Researcher: How can a small protein grip a surface that mixes greasy side chains, strand backbone and acidic groups, each needing a different kind of partner? The target is the transcriptional regulator CynR from Pseudomonadota, possibly just one domain, and the binder is a 66-residue minibinder.

Target: MLLRHIRYFLAVAEQRSFTRAADALHVSQPTLSQQVRQLEETLGVQLFDRSGRAVQLTEFGEVYARHARAALHELDTGQRALHDVADLGSGSLRLAMMPTFAAYLSGSLIDAFHAEYPNVALTIDAMPQERIEALLADDRLDAGFAFVPSRAPDIDALPLWDEPLALVTGRTHRLARRRRALTPAQLGG

Starting binder: SDLEIEVEIEFDENGRIETVTMTFTDEDGNTSTAVLRNRRAVNRSRRRGRSRRDIVVYFLAKRADS

Structure prediction before any mutation:
Amino acid sequence: MLLRHIRYFLAVAEQRSFTRAADALHVSQPTLSQQVRQLEETLGVQLFDRSGRAVQLTEFGEVYARHARAALHELDTGQRALHDVADLGSGSLRLAMMPTFAAYLSGSLIDAFHAEYPNVALTIDAMPQERIEALLADDRLDAGFAFVPSRAPDIDALPLWDEPLALVTGRTHRLARRRRALTPAQLGG
Amino acid sequence: SDLEIEVEIEFDENGRIETVTMTFTDEDGNTSTAVLRNRRAVNRSRRRGRSRRDIVVYFLAKRADS
Repeated sequence: MLLRHIRYFLAVAEQRSFTRAADALHVSQPTLSQQVRQLEETLGVQLFDRSGRAVQLTEFGEVYARHARAALHELDTGQRALHDVADLGSGSLRLAMMPTFAAYLSGSLIDAFHAEYPNVALTIDAMPQERIEALLADDRLDAGFAFVPSRAPDIDALPLWDEPLALVTGRTHRLARRRRALTPAQLGG
Repeated sequence: SDLEIEVEIEFDENGRIETVTMTFTDEDGNTSTAVLRNRRAVNRSRRRGRSRRDIVVYFLAKRADS
């Protein structure tokens, strides 16, 4: 059983069409159909019900698709993790934060790392929290900073500190709050 | 803004990052610590609520154990 058979199976399940899946995979429809049939023969079950107008998963197909998606995800996760092992001797760290944090946190964080560990390859990206969570789950990020606890089952959300709401949400109020507590040195960048 | 950040990194025998400790100190002197071990969160920091006008900043990382 080849990994290609599983990828082809999932493509047909997603497209609900051998023709459309073959187009998306840049292979001929007869080749795709043969490879999927080989998988069904190897498993000893039919994964697709071809009796109706549209191609549908059988009950066996639904079960197998769930596990096949998880397996391919784990292989992708392992392949991405190789980048961490192959990093230079000082290593690398991939962080992300919501765009509102970039204005005041990224500079201070970069400075703190570079003051002590100038050879660490530090990456900081700005993105929405949902994408931070997706990339953490895929091992494409090491950590993130956000405003809402994660609902993802494999991600911890550790509360760290409080920020004034106007600094995080409102552009028109940032300078007004500056009078209260800040000096240029305290802004961190 | 007024956040002071200290970083401590422990490397393994191959020079890869094993542990990252980040300590955040606010303008009032309150500290919070985030620890990553092998790219997973392992320690929980203390959180301090201040007022209803503030919003909590969360450190997100993949869980070390299930």

Modeller: All structures and binding effects here are computed, and none is an experimental finding. The binder's fourth strand pairs with target backbone, its first two strands cover a hydrophobic patch around the target's F113, and loop arginines meet target aspartates. In what follows, residues numbered up to 66 are the binder's, and higher numbers are the target's.

Researcher: The starting design is the current lead. Does R16->N retain less predicted affinity?

Modeller: No, about the same, so the lead stays. In its loop, R16 rests against the target's V85, whereas asparagine only grazes T77 and A81. R39 also loses its salt bridge to D84. Neither contact seems essential.

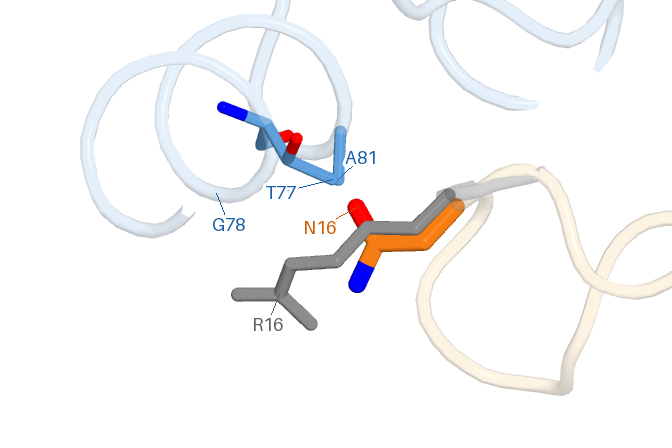
R16->N near target T77, G78 and A81, with the old binder overlaid on the new pose, the old side chain gray, the new orange and target residues blue. Each close-up shows one of several predicted models, with close polar atoms joined by dashes; the text goes by what most predictions agree on, which may be fewer bonds.

Researcher: Is I17->L+R39->P predicted to strengthen or weaken binding?

Modeller: To weaken it greatly, so both are dropped. Leucine shifts loop position 17 from the target's G91 and S92 to S92 and L93. Proline still touches D142, but loses arginine's salt bridges to D84 and D142 and its hydrogen bond to the S92 backbone. Losing that charge is the likelier cause, though the mutations are not separated.

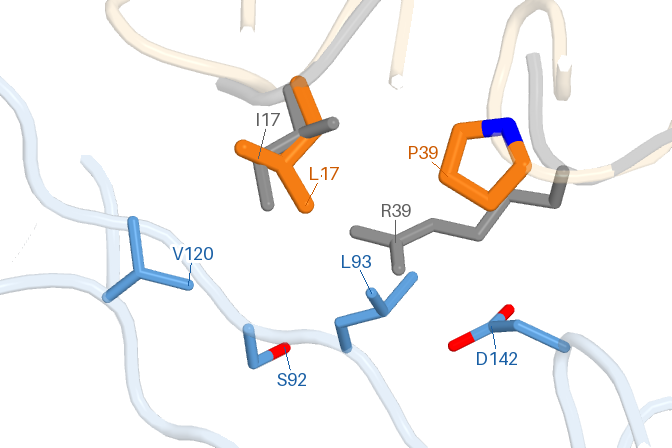
I17->L+R39->P with target S92, L93, V120 and D142, the old binder overlaid on the new pose.

Researcher: Does G49->K+K62->R hold the target more tightly?

Modeller: Seemingly not; the modelled grip is similar and the lead stands. The new loop lysine only brushes the target's D162. On the fourth strand, R62 keeps lysine's contacts with A137 and D139 and adds a salt bridge to D154, while R39 loses D84. Either basic residue appears to suit position 62.

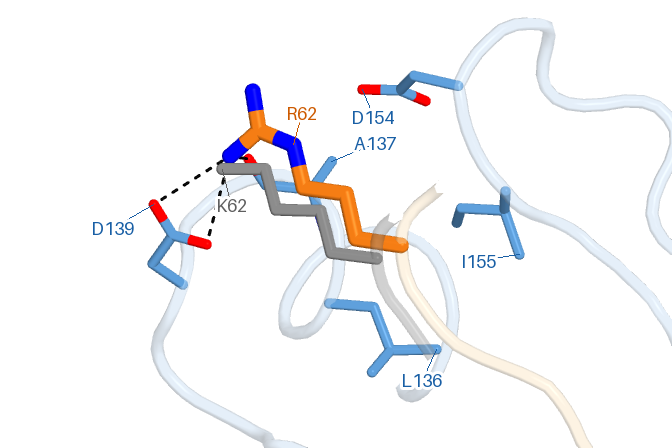
K62->R with target L136, A137, D139, D154 and I155.

Researcher: Should V7->M+R40->N count as a downgrade?

Modeller: Yes, a predicted downgrade, and it is discarded. On the first strand, V7 fits against the target's A112, F113 and Y117. Methionine keeps only F113, which the binder's V20 and M22 stop touching, so the longer chain may disturb the shared packing. Neutral N40 also gives up the loop's salt bridge to D139. Either mutation could be responsible.

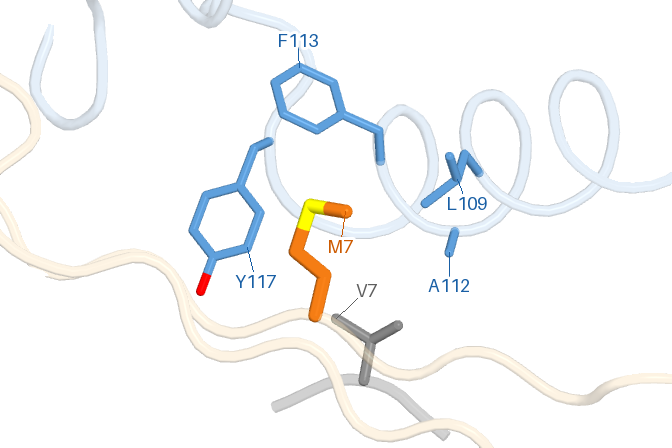
V7->M with target L109, A112, F113 and Y117.

Researcher: Does R53->F+V57->L retain less affinity than the current lead?

Modeller: Yes, the prediction is lower, so neither is kept. Loop residue R53 only skims the target's L165, and phenylalanine finds no stable partner. L57 keeps the fourth strand's backbone bonds and its contacts with F101 and W161, but trades E163 for L160. Valine may suit the strand better, though these small shifts don't settle the cause.

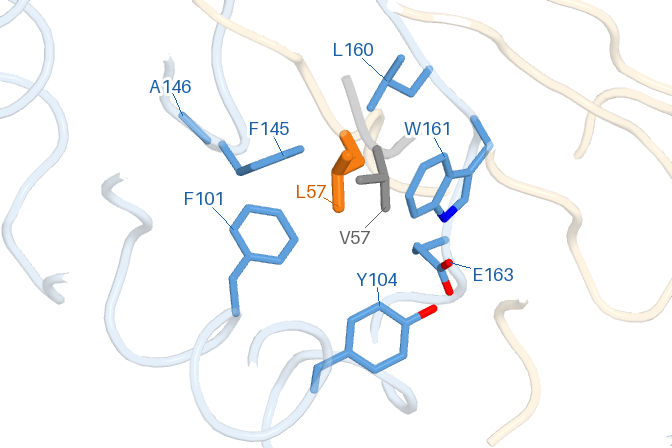
V57->L with target F101, Y104, F145, A146, L160, W161 and E163.

Researcher: Would I9->Y+R44->W strengthen or weaken binding?

Modeller: It is predicted to weaken it, and the lead remains. Like isoleucine, Y9 touches the target's F113 and Y117. It also reaches V120, and hydrogen-bonds to the backbone of F113 instead of Y117. However, the binder's V7, F11 and V20 each lose packing on that patch, suggesting crowding. In the loop, W44 keeps L158 but cannot replace arginine's salt bridge to D156, which may also matter.

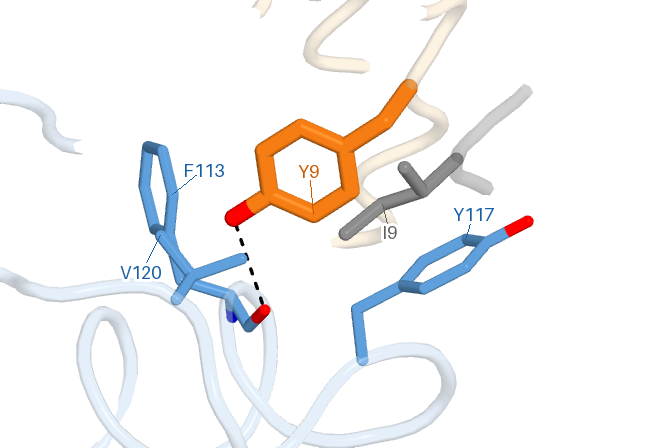
I9->Y with target F113, Y117 and V120.

Researcher: Does L3->M+E27->D hold on more tightly?

Modeller: Apparently not; predicted binding is similar, so neither is adopted. Both leucine and methionine offer a greasy surface to the target's W161, and neither acid at loop position 27 makes steady contact.

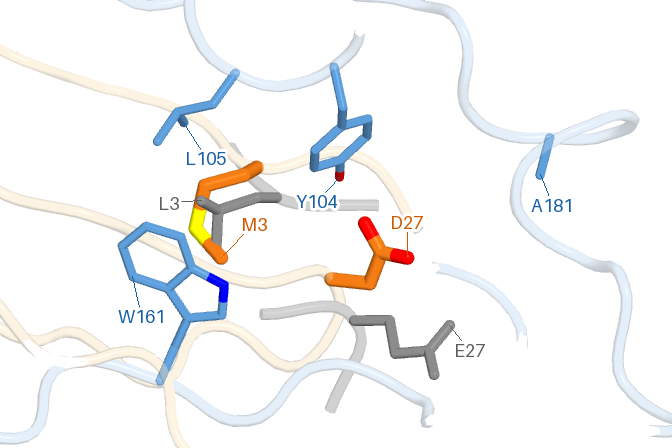
L3->M+E27->D with target Y104, L105, W161 and A181.

Researcher: Is R46->Y+I55->R a step down from the current lead?

Modeller: No, a predicted upgrade, and it becomes the current lead. Loop position 46 only grazes the target's P159 and L160, before and after. On the fourth strand, R55 loses V168 but keeps F147, L165 and the backbone bond to E163, while V57 gains F147. Arginine's long stem can pack, and its charge may suit the nearby acids, but no new salt bridge appears. The contacts don't clearly explain the gain or assign it to either mutation.

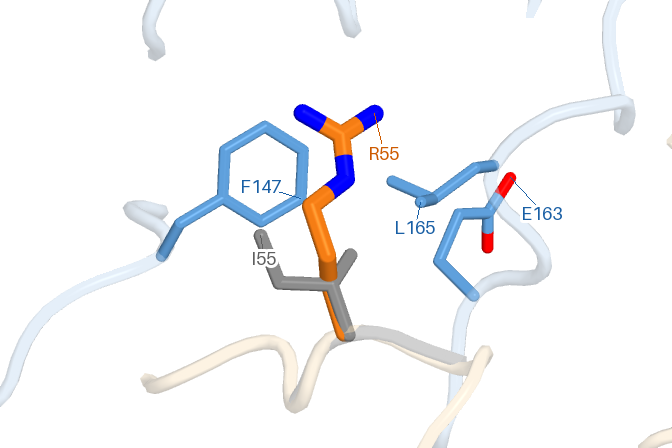
I55->R with target F147, E163 and L165, the old binder overlaid on the new pose.

Researcher: Does V56->P retain less affinity than this lead?

Modeller: No, computed affinity is about equal, and valine stays. Its packing on the target's P159 gives way to light touches there and on neighbors including W161 and D162. Proline often disrupts strands, but the pairing here runs through the flanking residues, which may explain the tolerance.

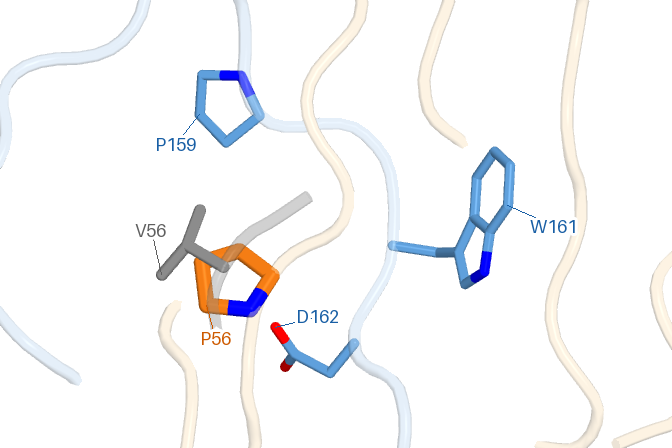
V56->P with target P159, W161 and D162.

Researcher: Is A41->L expected to strengthen or weaken binding?

Modeller: To strengthen it, in the prediction, so it joins the current lead. From its loop, alanine hardly reaches the target's D156. Leucine packs against both D156 and L158, and R63 gains packing on D154. This lone mutation earns the credit, probably by filling spare room with hydrophobic surface.

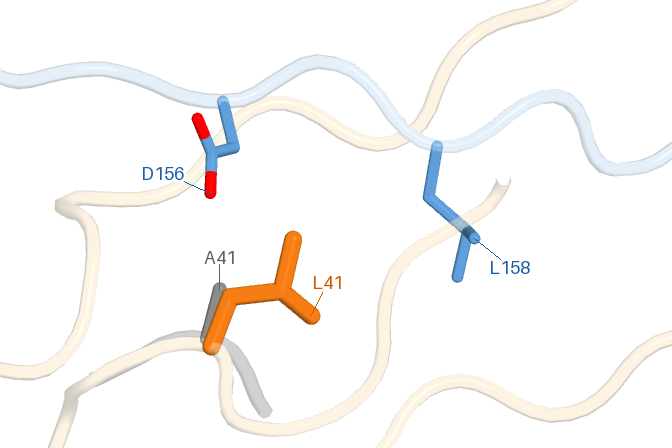
A41->L with target D156 and L158.

Researcher: Does E27->M grip more tightly?

Modeller: Seemingly not; the modelled grip is much the same and the lead is unchanged. Neither loop side chain steadily touches the target, so exchanging charge for grease probably has little to act on.

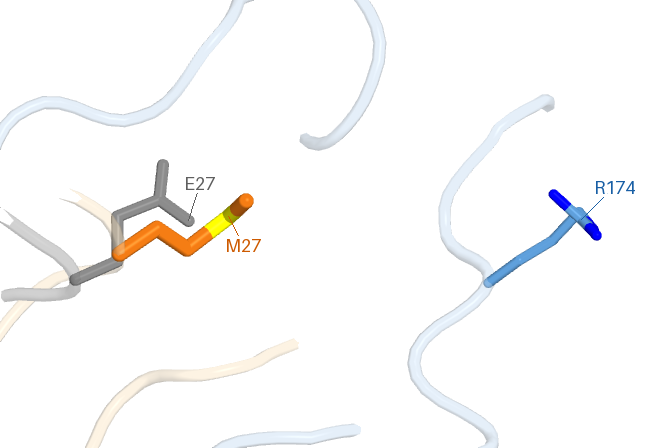
E27->M with target R174.

Researcher: Would R39->K be a downgrade?

Modeller: No, essentially a lateral move in the predictions, and arginine stays. Lysine preserves the salt bridges to the target's D84 and D142 and the hydrogen bond to S92, and likewise sits near positively charged R94. Together with the proline design, this suggests that positive charge matters more than arginine's shape.

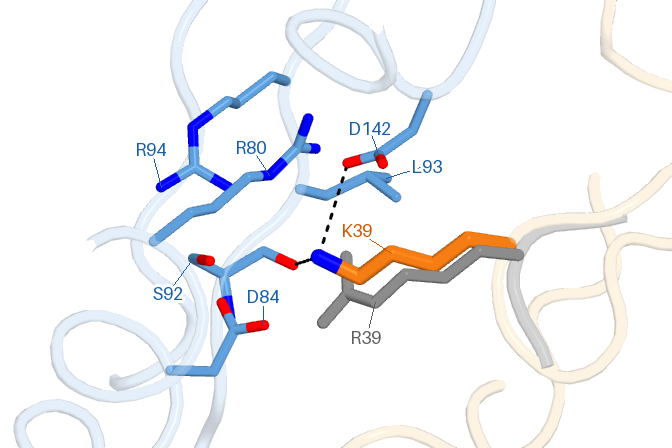
R39->K with target R80, D84, S92, L93, R94 and D142.

Researcher: Does E4->V retain less affinity?

Modeller: No, it is predicted to retain about the same, and is not kept. Valine generally favors strands, but this first-strand position makes no lasting target contact with either residue.

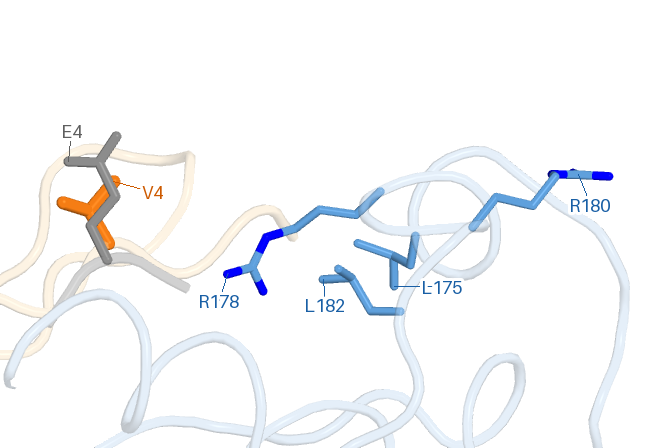
E4->V with target L175, R178, R180 and L182.

Researcher: Does D2->E+M22->E strengthen or weaken binding?

Modeller: It is predicted to weaken it severely, and is dropped. No reliable bound arrangement emerges, so the new contacts are unknown. In the lead, loop residue D2 has no steady partner, while M22 on the second strand lies against the target's F113. Placing a charge in that hydrophobic patch is the likely problem, although it is not isolated.

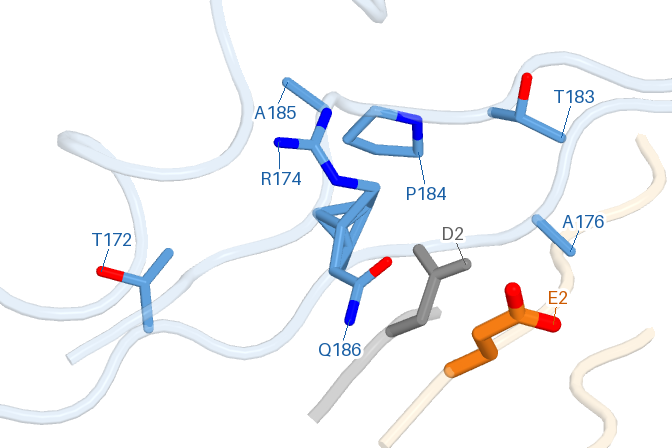
D2->E with target T172, R174, A176, T183, P184, A185 and Q186.

Researcher: Does A61->Y hold on more tightly?

Modeller: Seemingly not; the modelled grip loosens sharply, so alanine stays. Tyrosine touches the target's A157, but the fourth strand loses its backbone hydrogen bond to D156. The binder's L41, V57 and R63 also lose packing on D156, F101 and D154, respectively. New loop contacts with L158 and P159 do not compensate. The ring probably needs more room than the paired strands allow.

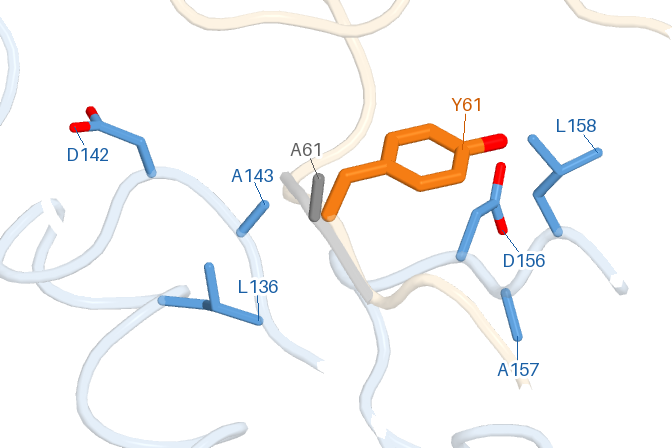
A61->Y with target L136, D142, A143, D156, A157 and L158.

Researcher: Should E4->I+E6->K be considered a downgrade?

Modeller: No, it is predicted to be roughly level, and the lead holds. Neither first-strand position engages the target steadily before or after, which probably explains why their charges matter little.

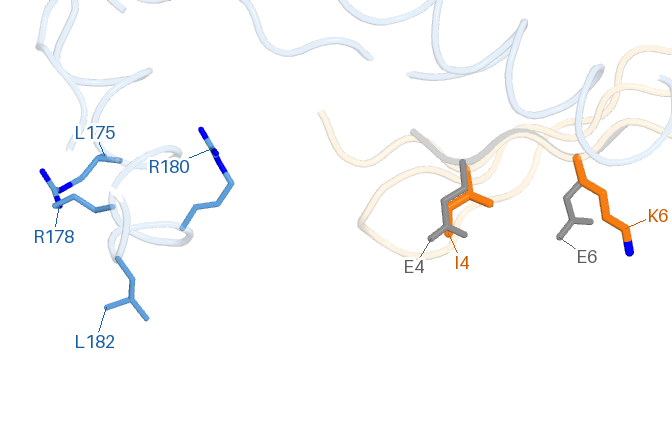
E4->I+E6->K with target L175, R178, R180 and L182.

Researcher: Which design is best overall?

Modeller: The one carrying A41->L+R46->Y+I55->R. Its predicted binding is far better than the start's, and its interface is modelled with confidence.

Final binder: SDLEIEVEIEFDENGRIETVTMTFTDEDGNTSTAVLRNRRLVNRSYRRGRSRRDRVVYFLAKRADS

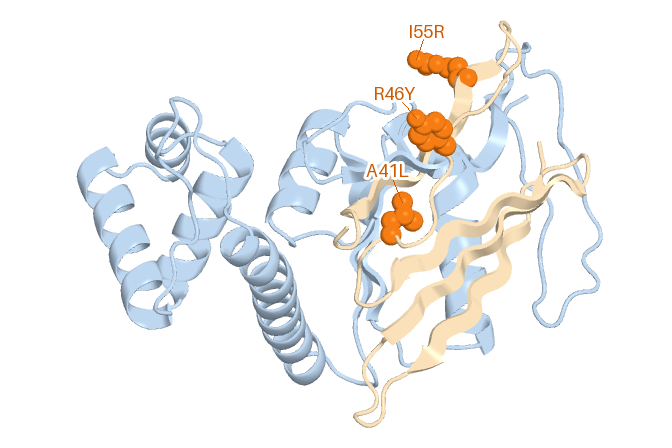
The whole final complex, with the target pale blue, the binder pale orange and side chains that differ from the start as orange spheres.

Researcher: So what does this target want from a binder?

Modeller: The predictions favor a fourth strand paired closely with target backbone, with V57, Y58, F59 and L60 supplying packing and a small residue at 61. They favor the hydrophobic set of I5, V7, I9, F11 and M22 over the patch around the target's A112, F113 and Y117. Positive side chains at 39, 40, 44, 62 and 63 meet the target's aspartates, and lysine or arginine serves at 39 and 62. Leucine is favored at 41, and Y46 with R55 as a pair.

They argue most directly against a bulky ring at 61. Paired mutations also caution against charge at 22, larger residues at 7, 9 or 57, and removing the positive charge at 39, 40 or 44. The changes tried at 4, 6, 16 and 27 make little predicted difference.